# Variants of a minibinder against a GrpB family protein

The starting design was an 81-residue minibinder with no reliably predicted placement on its target, a GrpB family protein from Micrococcales. All structures and effects on binding described here were computed rather than measured.

Target sequence: MTRWQLTTPESVQQALAALHEERRKLIADGIPGDLFLTGGSSLAGLLTKGDIDLHLRVTADDFAVAVSRLPCLFTAARSEIWTPWFAVFERASVPSVGVAVTVVDSEHDLRFVRSWERMGQNAAAREQYNLLKRTSADVETDKSRFFDHLAAAAS

Starting design: MVKVKKLTENENRTIFDFEKLQIIVAKAKLKFKGKTTYAALFQDQEKDKNGKVIKIKLAGYAILTKEEYEELLKILKELAQ

This is the structural model for those sequences.
Amino acid sequence: MTRWQLTTPESVQQALAALHEERRKLIADGIPGDLFLTGGSSLAGLLTKGDIDLHLRVTADDFAVAVSRLPCLFTAARSEIWTPWFAVFERASVPSVGVAVTVVDSEHDLRFVRSWERMGQNAAAREQYNLLKRTSADVETDKSRFFDHLAAAAS
Amino acid sequence: MVKVKKLTENENRTIFDFEKLQIIVAKAKLKFKGKTTYAALFQDQEKDKNGKVIKIKLAGYAILTKEEYEELLKILKELAQ
């Protein structure tokens, strides 16, 4: 049974502090890109497990450097979904941290940017997201479909 | 002789799995610029006794011209025969 908790303004501030610490680590290890907070922990009112979901946006020229250096901080994950413009990393810390790496303006990049912009702007989308988490038998599959629809409706 | 053990493909991406090496040859149209971009990603894979990938390491990354993309695909597909 998944135990969801509600993201509060205070827990968003804690997630933002984590984002700033991860940015500092990237800079210290010479990992290029712009790092953003996403996921259920990024917006007050969303259900979350407390994990930190990060999105690293890089140029095409910087993708290889970023992906080659990120293993000093994270573990490569989900290799079956990688492309030359999209990679996934994670750290099994407490809270756990996930990093999605995208090349700016690639398909995955625009999906992330548009999805989380729309989540911030649209209370009905946030309510649908929470309902999905409370009721779905397969949260990850239904979440993926939800974001596909959310991103496509804005194109 | 080393041959491609598995080929997986859709319209924009072809994945060539060798025993340890994986090569992904792909194209994408970046929305903002409208220009098709071609690339190859080279990954070393470590697998457990059941064939599950347990570790990956980036071995190479190349931006390709269209001509290089087409020729690379042709050569790698011949190895998959």

Each design was made from the incumbent, the best binder up to that point, and compared with it. All edits were to the binder.

## The binder's strands and loop

The predicted outcome of R13A/K27R for target engagement was a loss. The edits removed a long, charged side chain from strand 2 and exchanged one basic residue for another on strand 3. Neither this design nor the start had a dependable pose, so contacts could not explain the result.

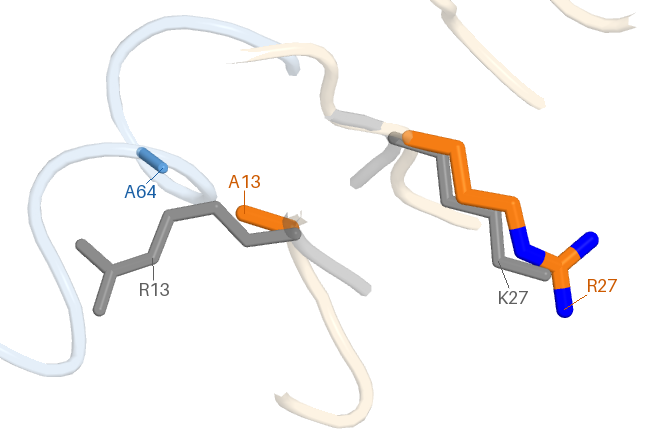
R13A/K27R near target Ala64, with the old binder laid onto the new pose, old side chains in gray, new ones in orange and target residues in blue. Here and below, any dashes link polar atoms that lie close in one sampled model; some don't hold up in repeat predictions, and the text doesn't count them.

For R13Y/Y61L, the computed call was worse. Strand 2 gained an aromatic ring and strand 5 lost one. The binder's placement stayed uncertain, and neither edit could be blamed individually.

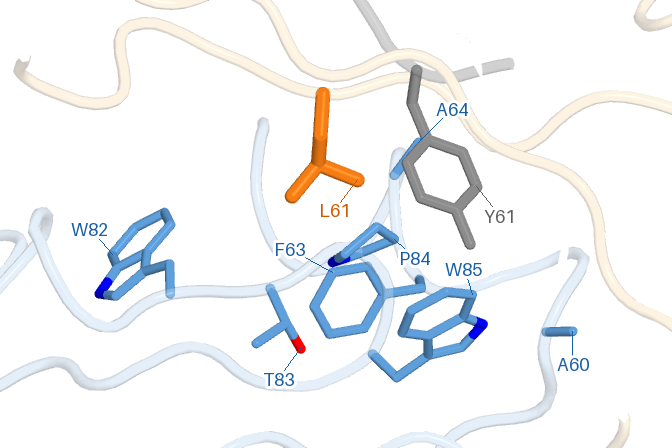
Y61L with target Ala60, Phe63, Ala64 and Trp82 to Trp85.

Modelling estimated that A26M/A39V diminished binding. Both edits enlarged alanines, on strands 3 and 4 respectively, but there were no trustworthy contacts to interpret.

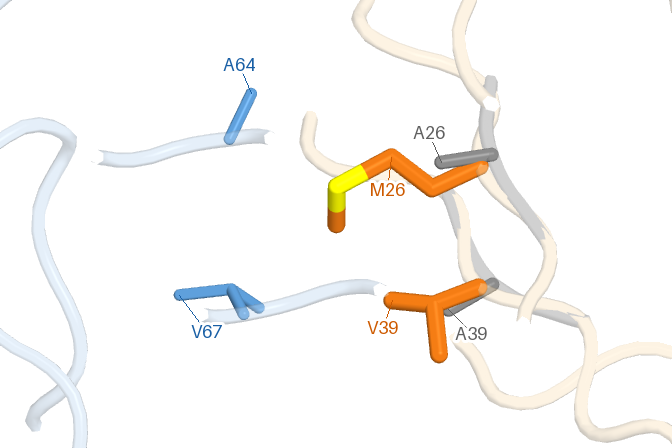
A26M/A39V near target Ala64 and Val67, with the old binder laid onto the new pose.

Introduced into the incumbent alone, A26M produced a loss in predicted binding. Methionine was therefore unfavorable even without the valine, although the unresolved pose left the reason open.

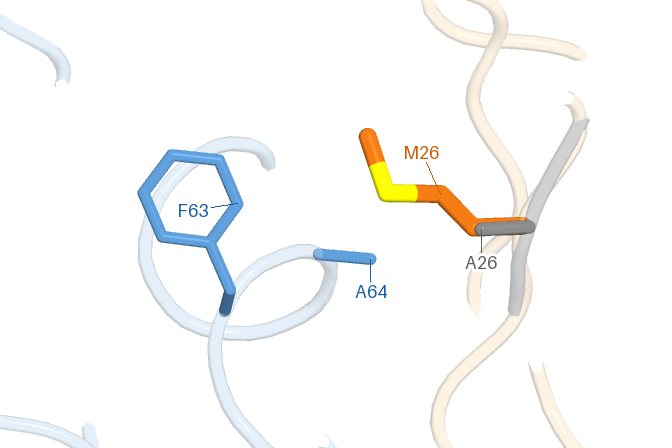
A26M near target Phe63 and Ala64, with the old binder laid onto the new pose.

Y61N was expected to come out behind the incumbent. It replaced a broad aromatic side chain on strand 5 with a short polar amide, and again no clear binding mode emerged. The starting design remained the incumbent.

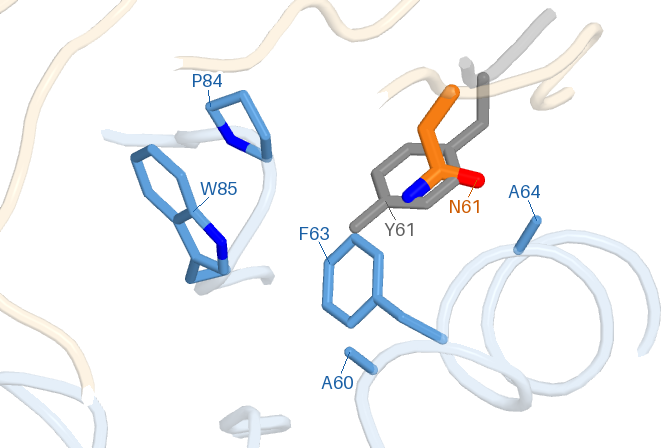
Y61N with target Ala60, Phe63, Ala64, Pro84 and Trp85.

The predicted binding call for F32R was a gain, and the edit was carried forward. The binder now took a defined pose, yet its Arg32, in a loop, made no consistent contact with the target. Arginine may have suited an exposed loop better than phenylalanine, but direct contacts did not account for the gain.

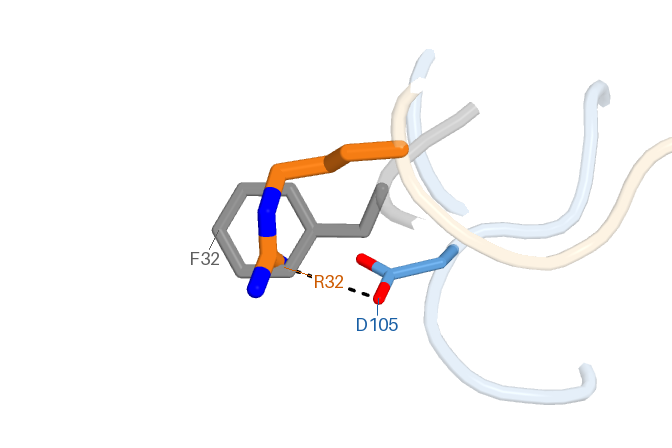
F32R with target Asp105.

## The sheet facing the target's Trp82 to Trp85 loop

The modelled outcome of V53M/Y61F was a large loss. On binder strand 5, Val53 had only grazed target Ser79, whereas Tyr61 had rested against target Phe63, Ala64 and Pro84 and hydrogen-bonded to the Pro84 backbone. The variant could not be placed reliably. Phenylalanine lacks the hydroxyl for that bond, but its effect could not be separated from the methionine's.

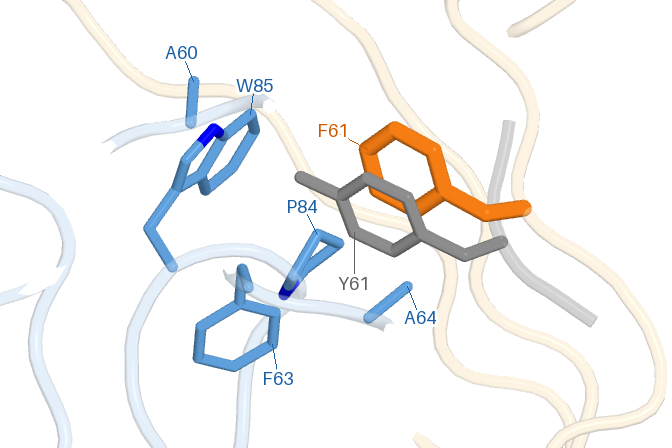
Y61F with target Ala60, Phe63, Ala64, Pro84 and Trp85.

For R13K, the computed call was better, making it the incumbent. Binder Arg13 had hydrogen-bonded to the backbone of target Ile81 and Trp82 and lain against Thr83. Lysine kept the Trp82 bond and the Thr83 contact. Its amine suits exposed backbone carbonyls, though these contacts did not explain its advantage over arginine.

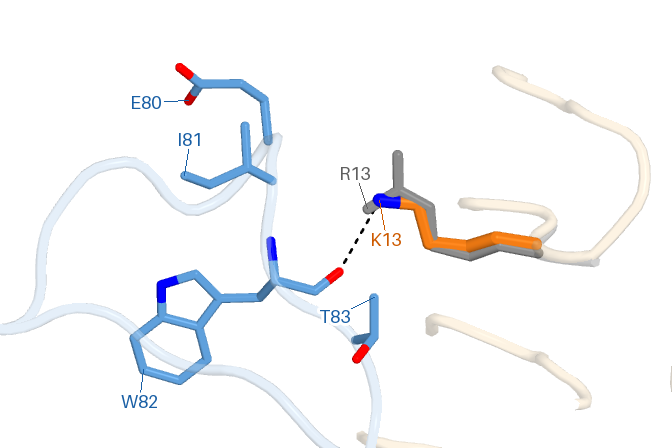
R13K with target Glu80, Ile81, Trp82 and Thr83.

Modelling estimated that A28G/I63Y boosted binding, and both edits were kept. On strand 3, binder Ala28 had packed against target Trp85, which glycine only brushed. On strand 5, binder Ile63 had made no lasting contact, while tyrosine just reached target Ala60 and Trp85. Binder Leu30 and Leu58 lost their packing with target Ser106 and Ser68, respectively, so the contacts offered no evident reason for the gain.

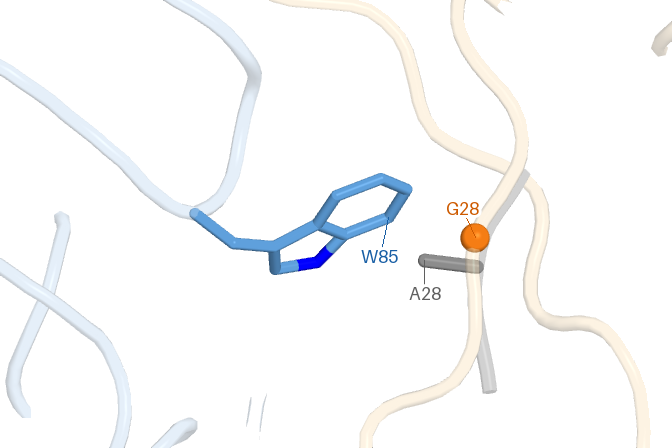
A28G with target Trp85.

Introduced into the incumbent, G28I/I54L produced a large loss in predicted binding. Binder Gly28 and Ile54 had lightly touched target Trp85 and Thr75, respectively, and the variant had no dependable pose. A branched side chain at position 28 may have crowded the tryptophan, although that edit was not isolated.

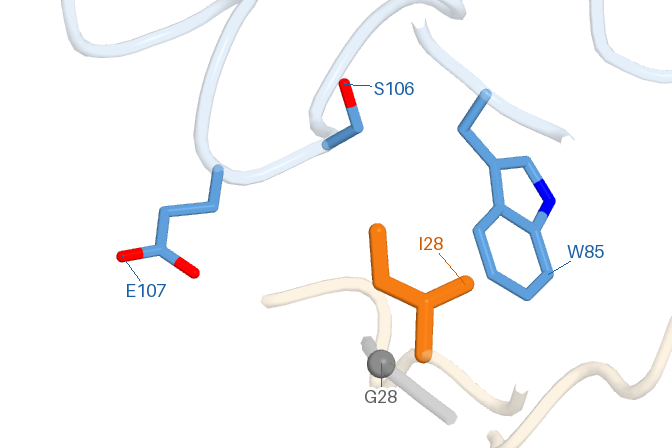
G28I with target Trp85, Ser106 and Glu107.

A39V was expected to come out far behind the incumbent. Binder Ala39, on strand 4, had sat against target Pro84 and Trp85, and with valine the placement became uncertain. This single edit suggested that the two rings left room for a methyl group and little more.

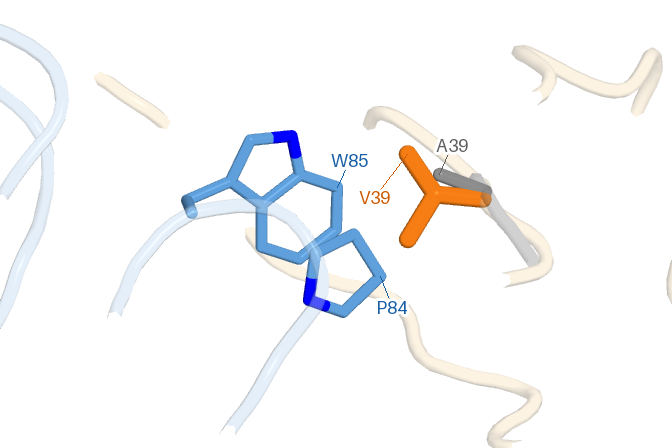
A39V with target Pro84 and Trp85, with the variant laid onto the earlier design's pose.

The predicted binding call for Q22K/Y61L was a gain, and this design became the incumbent. On strand 3, binder Gln22 had skimmed target Ser79, and lysine skimmed Glu80 as well. Binder Leu61 retained packing with target Ala64 and Pro84 but gave up tyrosine's Phe63 contact and its hydrogen bonds to Pro84 and Trp85, which were evidently dispensable here.

Elsewhere, binder Gln45 gained a hydrogen bond to target Ser79, and binder Ile56 and Tyr63 settled against target Ala77 and Trp85, respectively. Binder Lys13 and Ile15 lost their packing with target Thr83 and Glu80. Y61L had earlier been part of a losing pair, so the partner edit or the background probably mattered.

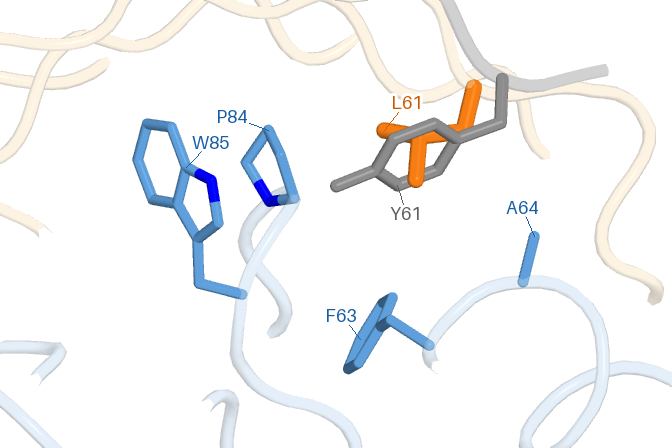
Y61L with target Phe63, Ala64, Pro84 and Trp85.

The modelled outcome of K22L/Q43L was an improvement, and both edits were carried forward. Binder Leu22 kept only a glancing contact with target Ser79. On strand 4, binder Gln43 had scarcely reached target Ser79 and Trp82, whereas leucine packed against Trp82. Binder Ile15 regained target Glu80, and binder Tyr63 stopped packing against target Trp85. Nonpolar cover for the Trp82 ring was a plausible source of the gain, though neither edit was tried alone.

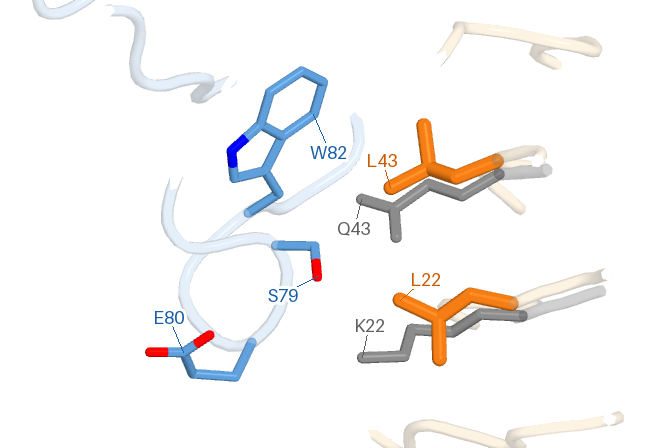
K22L/Q43L with target Ser79, Glu80 and Trp82.

## Target Trp85 and the neighboring Asp105 loop

For A26Y/L30H, the computed call was far worse. Binder Ala26 had fitted against target Pro84 and Trp85, and tyrosine added Thr83. In the binder's loop, Leu30 had contacted target Trp85, and histidine added Val103 and Ser106. Binder Lys13 and Leu41 also gained contacts, but binder Ala39 and Tyr63 lost their hold on target Trp85, as did binder Ile56 on target Ala77. The new rings may have displaced a closer fit.

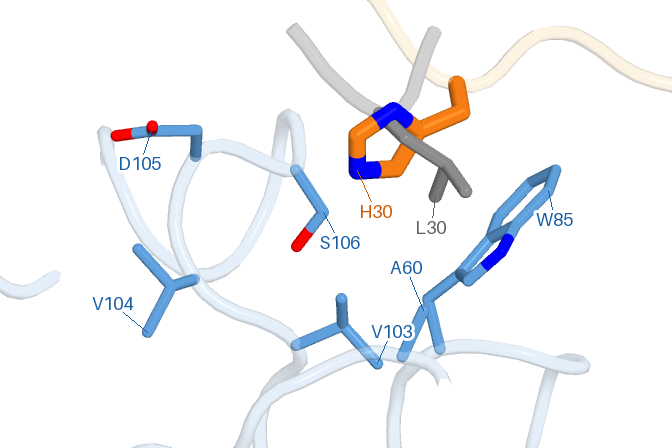
L30H with target Ala60, Trp85 and Val103 to Ser106.

Modelling estimated that Y63E left binding about the same, and the edit was not kept. Binder Tyr63 had hydrogen-bonded to target Trp85, whereas glutamate found no stable partner. Either that bond contributed little, or new packing between binder Leu41 and target Thr83 offset its loss.

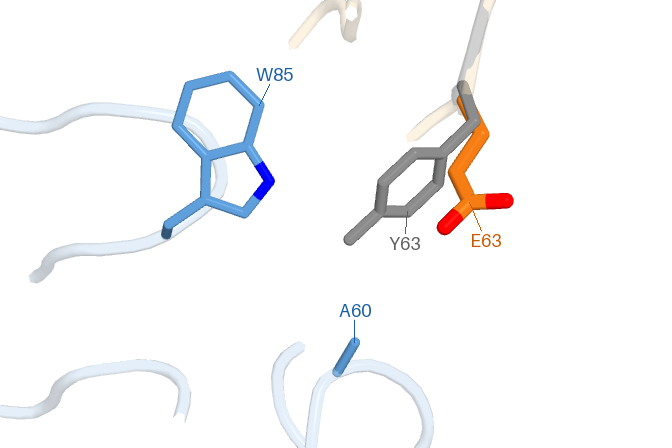
Y63E with target Ala60 and Trp85.

Introduced into the incumbent, L22P/K31Y produced a loss in predicted binding. Binder Pro22 lost leucine's faint contact with target Ser79. Binder Lys31 had only grazed target Asp105, while tyrosine formed a backbone-to-backbone hydrogen bond with it and lay against target Glu107 and Leu110. Binder Arg32 added a salt bridge to Asp105.

However, target Trp85 lost its packing with binder Leu30 and Thr37, and the hydrogen bond from binder Tyr63 moved to the backbone of target Ala60. That exchange may have been unfavorable, or proline, which lacks a backbone amide hydrogen, may have disturbed strand 3.

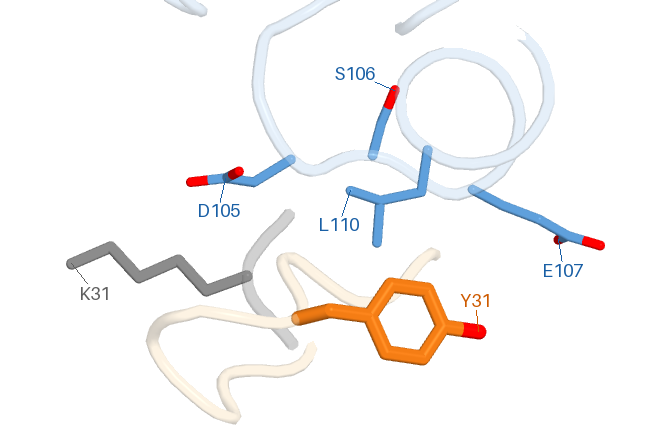
K31Y with target Asp105, Ser106, Glu107 and Leu110.

K13Q/L61K was expected to come out behind the incumbent. Binder Lys13 had bonded to the backbone of target Glu80 and Trp82; glutamine kept only the latter bond and leaned on Thr83. Binder Lys61 preserved leucine's packing with target Pro84 and added a hydrogen bond to its backbone. Binder Lys31 gained a backbone bond to target Asp105, while binder Leu30 and Tyr63 lost contact with target Trp85. Removing the charge at position 13 or placing one beside a nonpolar patch could each have been costly.

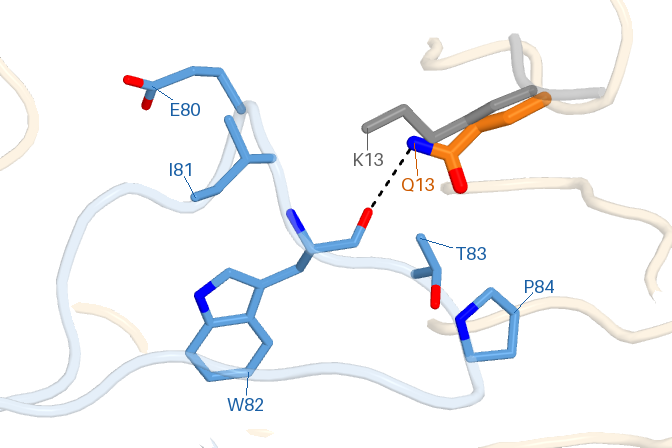
K13Q with target Glu80 to Pro84.

The predicted binding call for A26I/L30S was a large loss. Binder Ala26 had met target Pro84 and Trp85, with binder Leu30 also against Trp85, and the variant had no reliable placement. Isoleucine may have crowded the rings while serine withdrew nonpolar cover, but their effects were not separated.

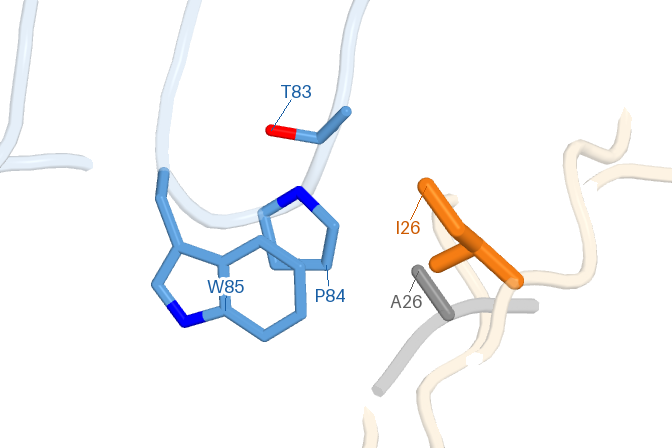
A26I with target Thr83, Pro84 and Trp85.

## The complete interface

The best design overall was the incumbent established by K22L/Q43L, which differed from the start by R13K/Q22L/A28G/F32R/Q43L/Y61L/I63Y. It ranked far above the start in predicted binding, and its interface was modelled with confidence.

Final design: MVKVKKLTENENKTIFDFEKLLIIVAKGKLKRKGKTTYAALFLDQEKDKNGKVIKIKLAGLAYLTKEEYEELLKILKELAQ

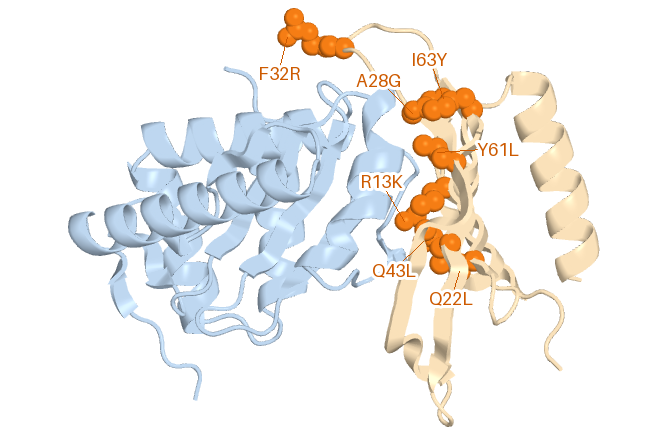
The final complex, with the target in pale blue, the binder in pale orange and side chains that differ from the start as orange spheres.

The predictions favored a largely nonpolar sheet fitted around target Trp82, Pro84 and Trp85. Small side chains at binder Ala26 and Ala39 accommodated Pro84 and Trp85, flanked by binder Leu30 and Thr37 on the tryptophan and Leu61 on the proline. The larger aliphatic binder residues Ile24, Leu41 and Leu43 covered target Trp82, with Leu41 also reaching Pro84.

Around this center, binder Ile15 met target Glu80, binder Ile56 met target Ala76, Ala77 and Ser79, and binder Leu58 met target Ala64 and Val67. The predictions preferred lysine at position 13, where it donated hydrogen bonds to the target backbone, and arginine over phenylalanine at loop position 32. Position 63 accepted tyrosine or glutamate about equally.

The predictions argued most clearly against enlarging binder positions 26 and 39. On the weaker evidence of paired edits, they also disfavored bulk at 28, polar replacements at 30 and proline at 22. Designs that gained contacts around target Asp105 while loosening those with Trp85 consistently ranked lower.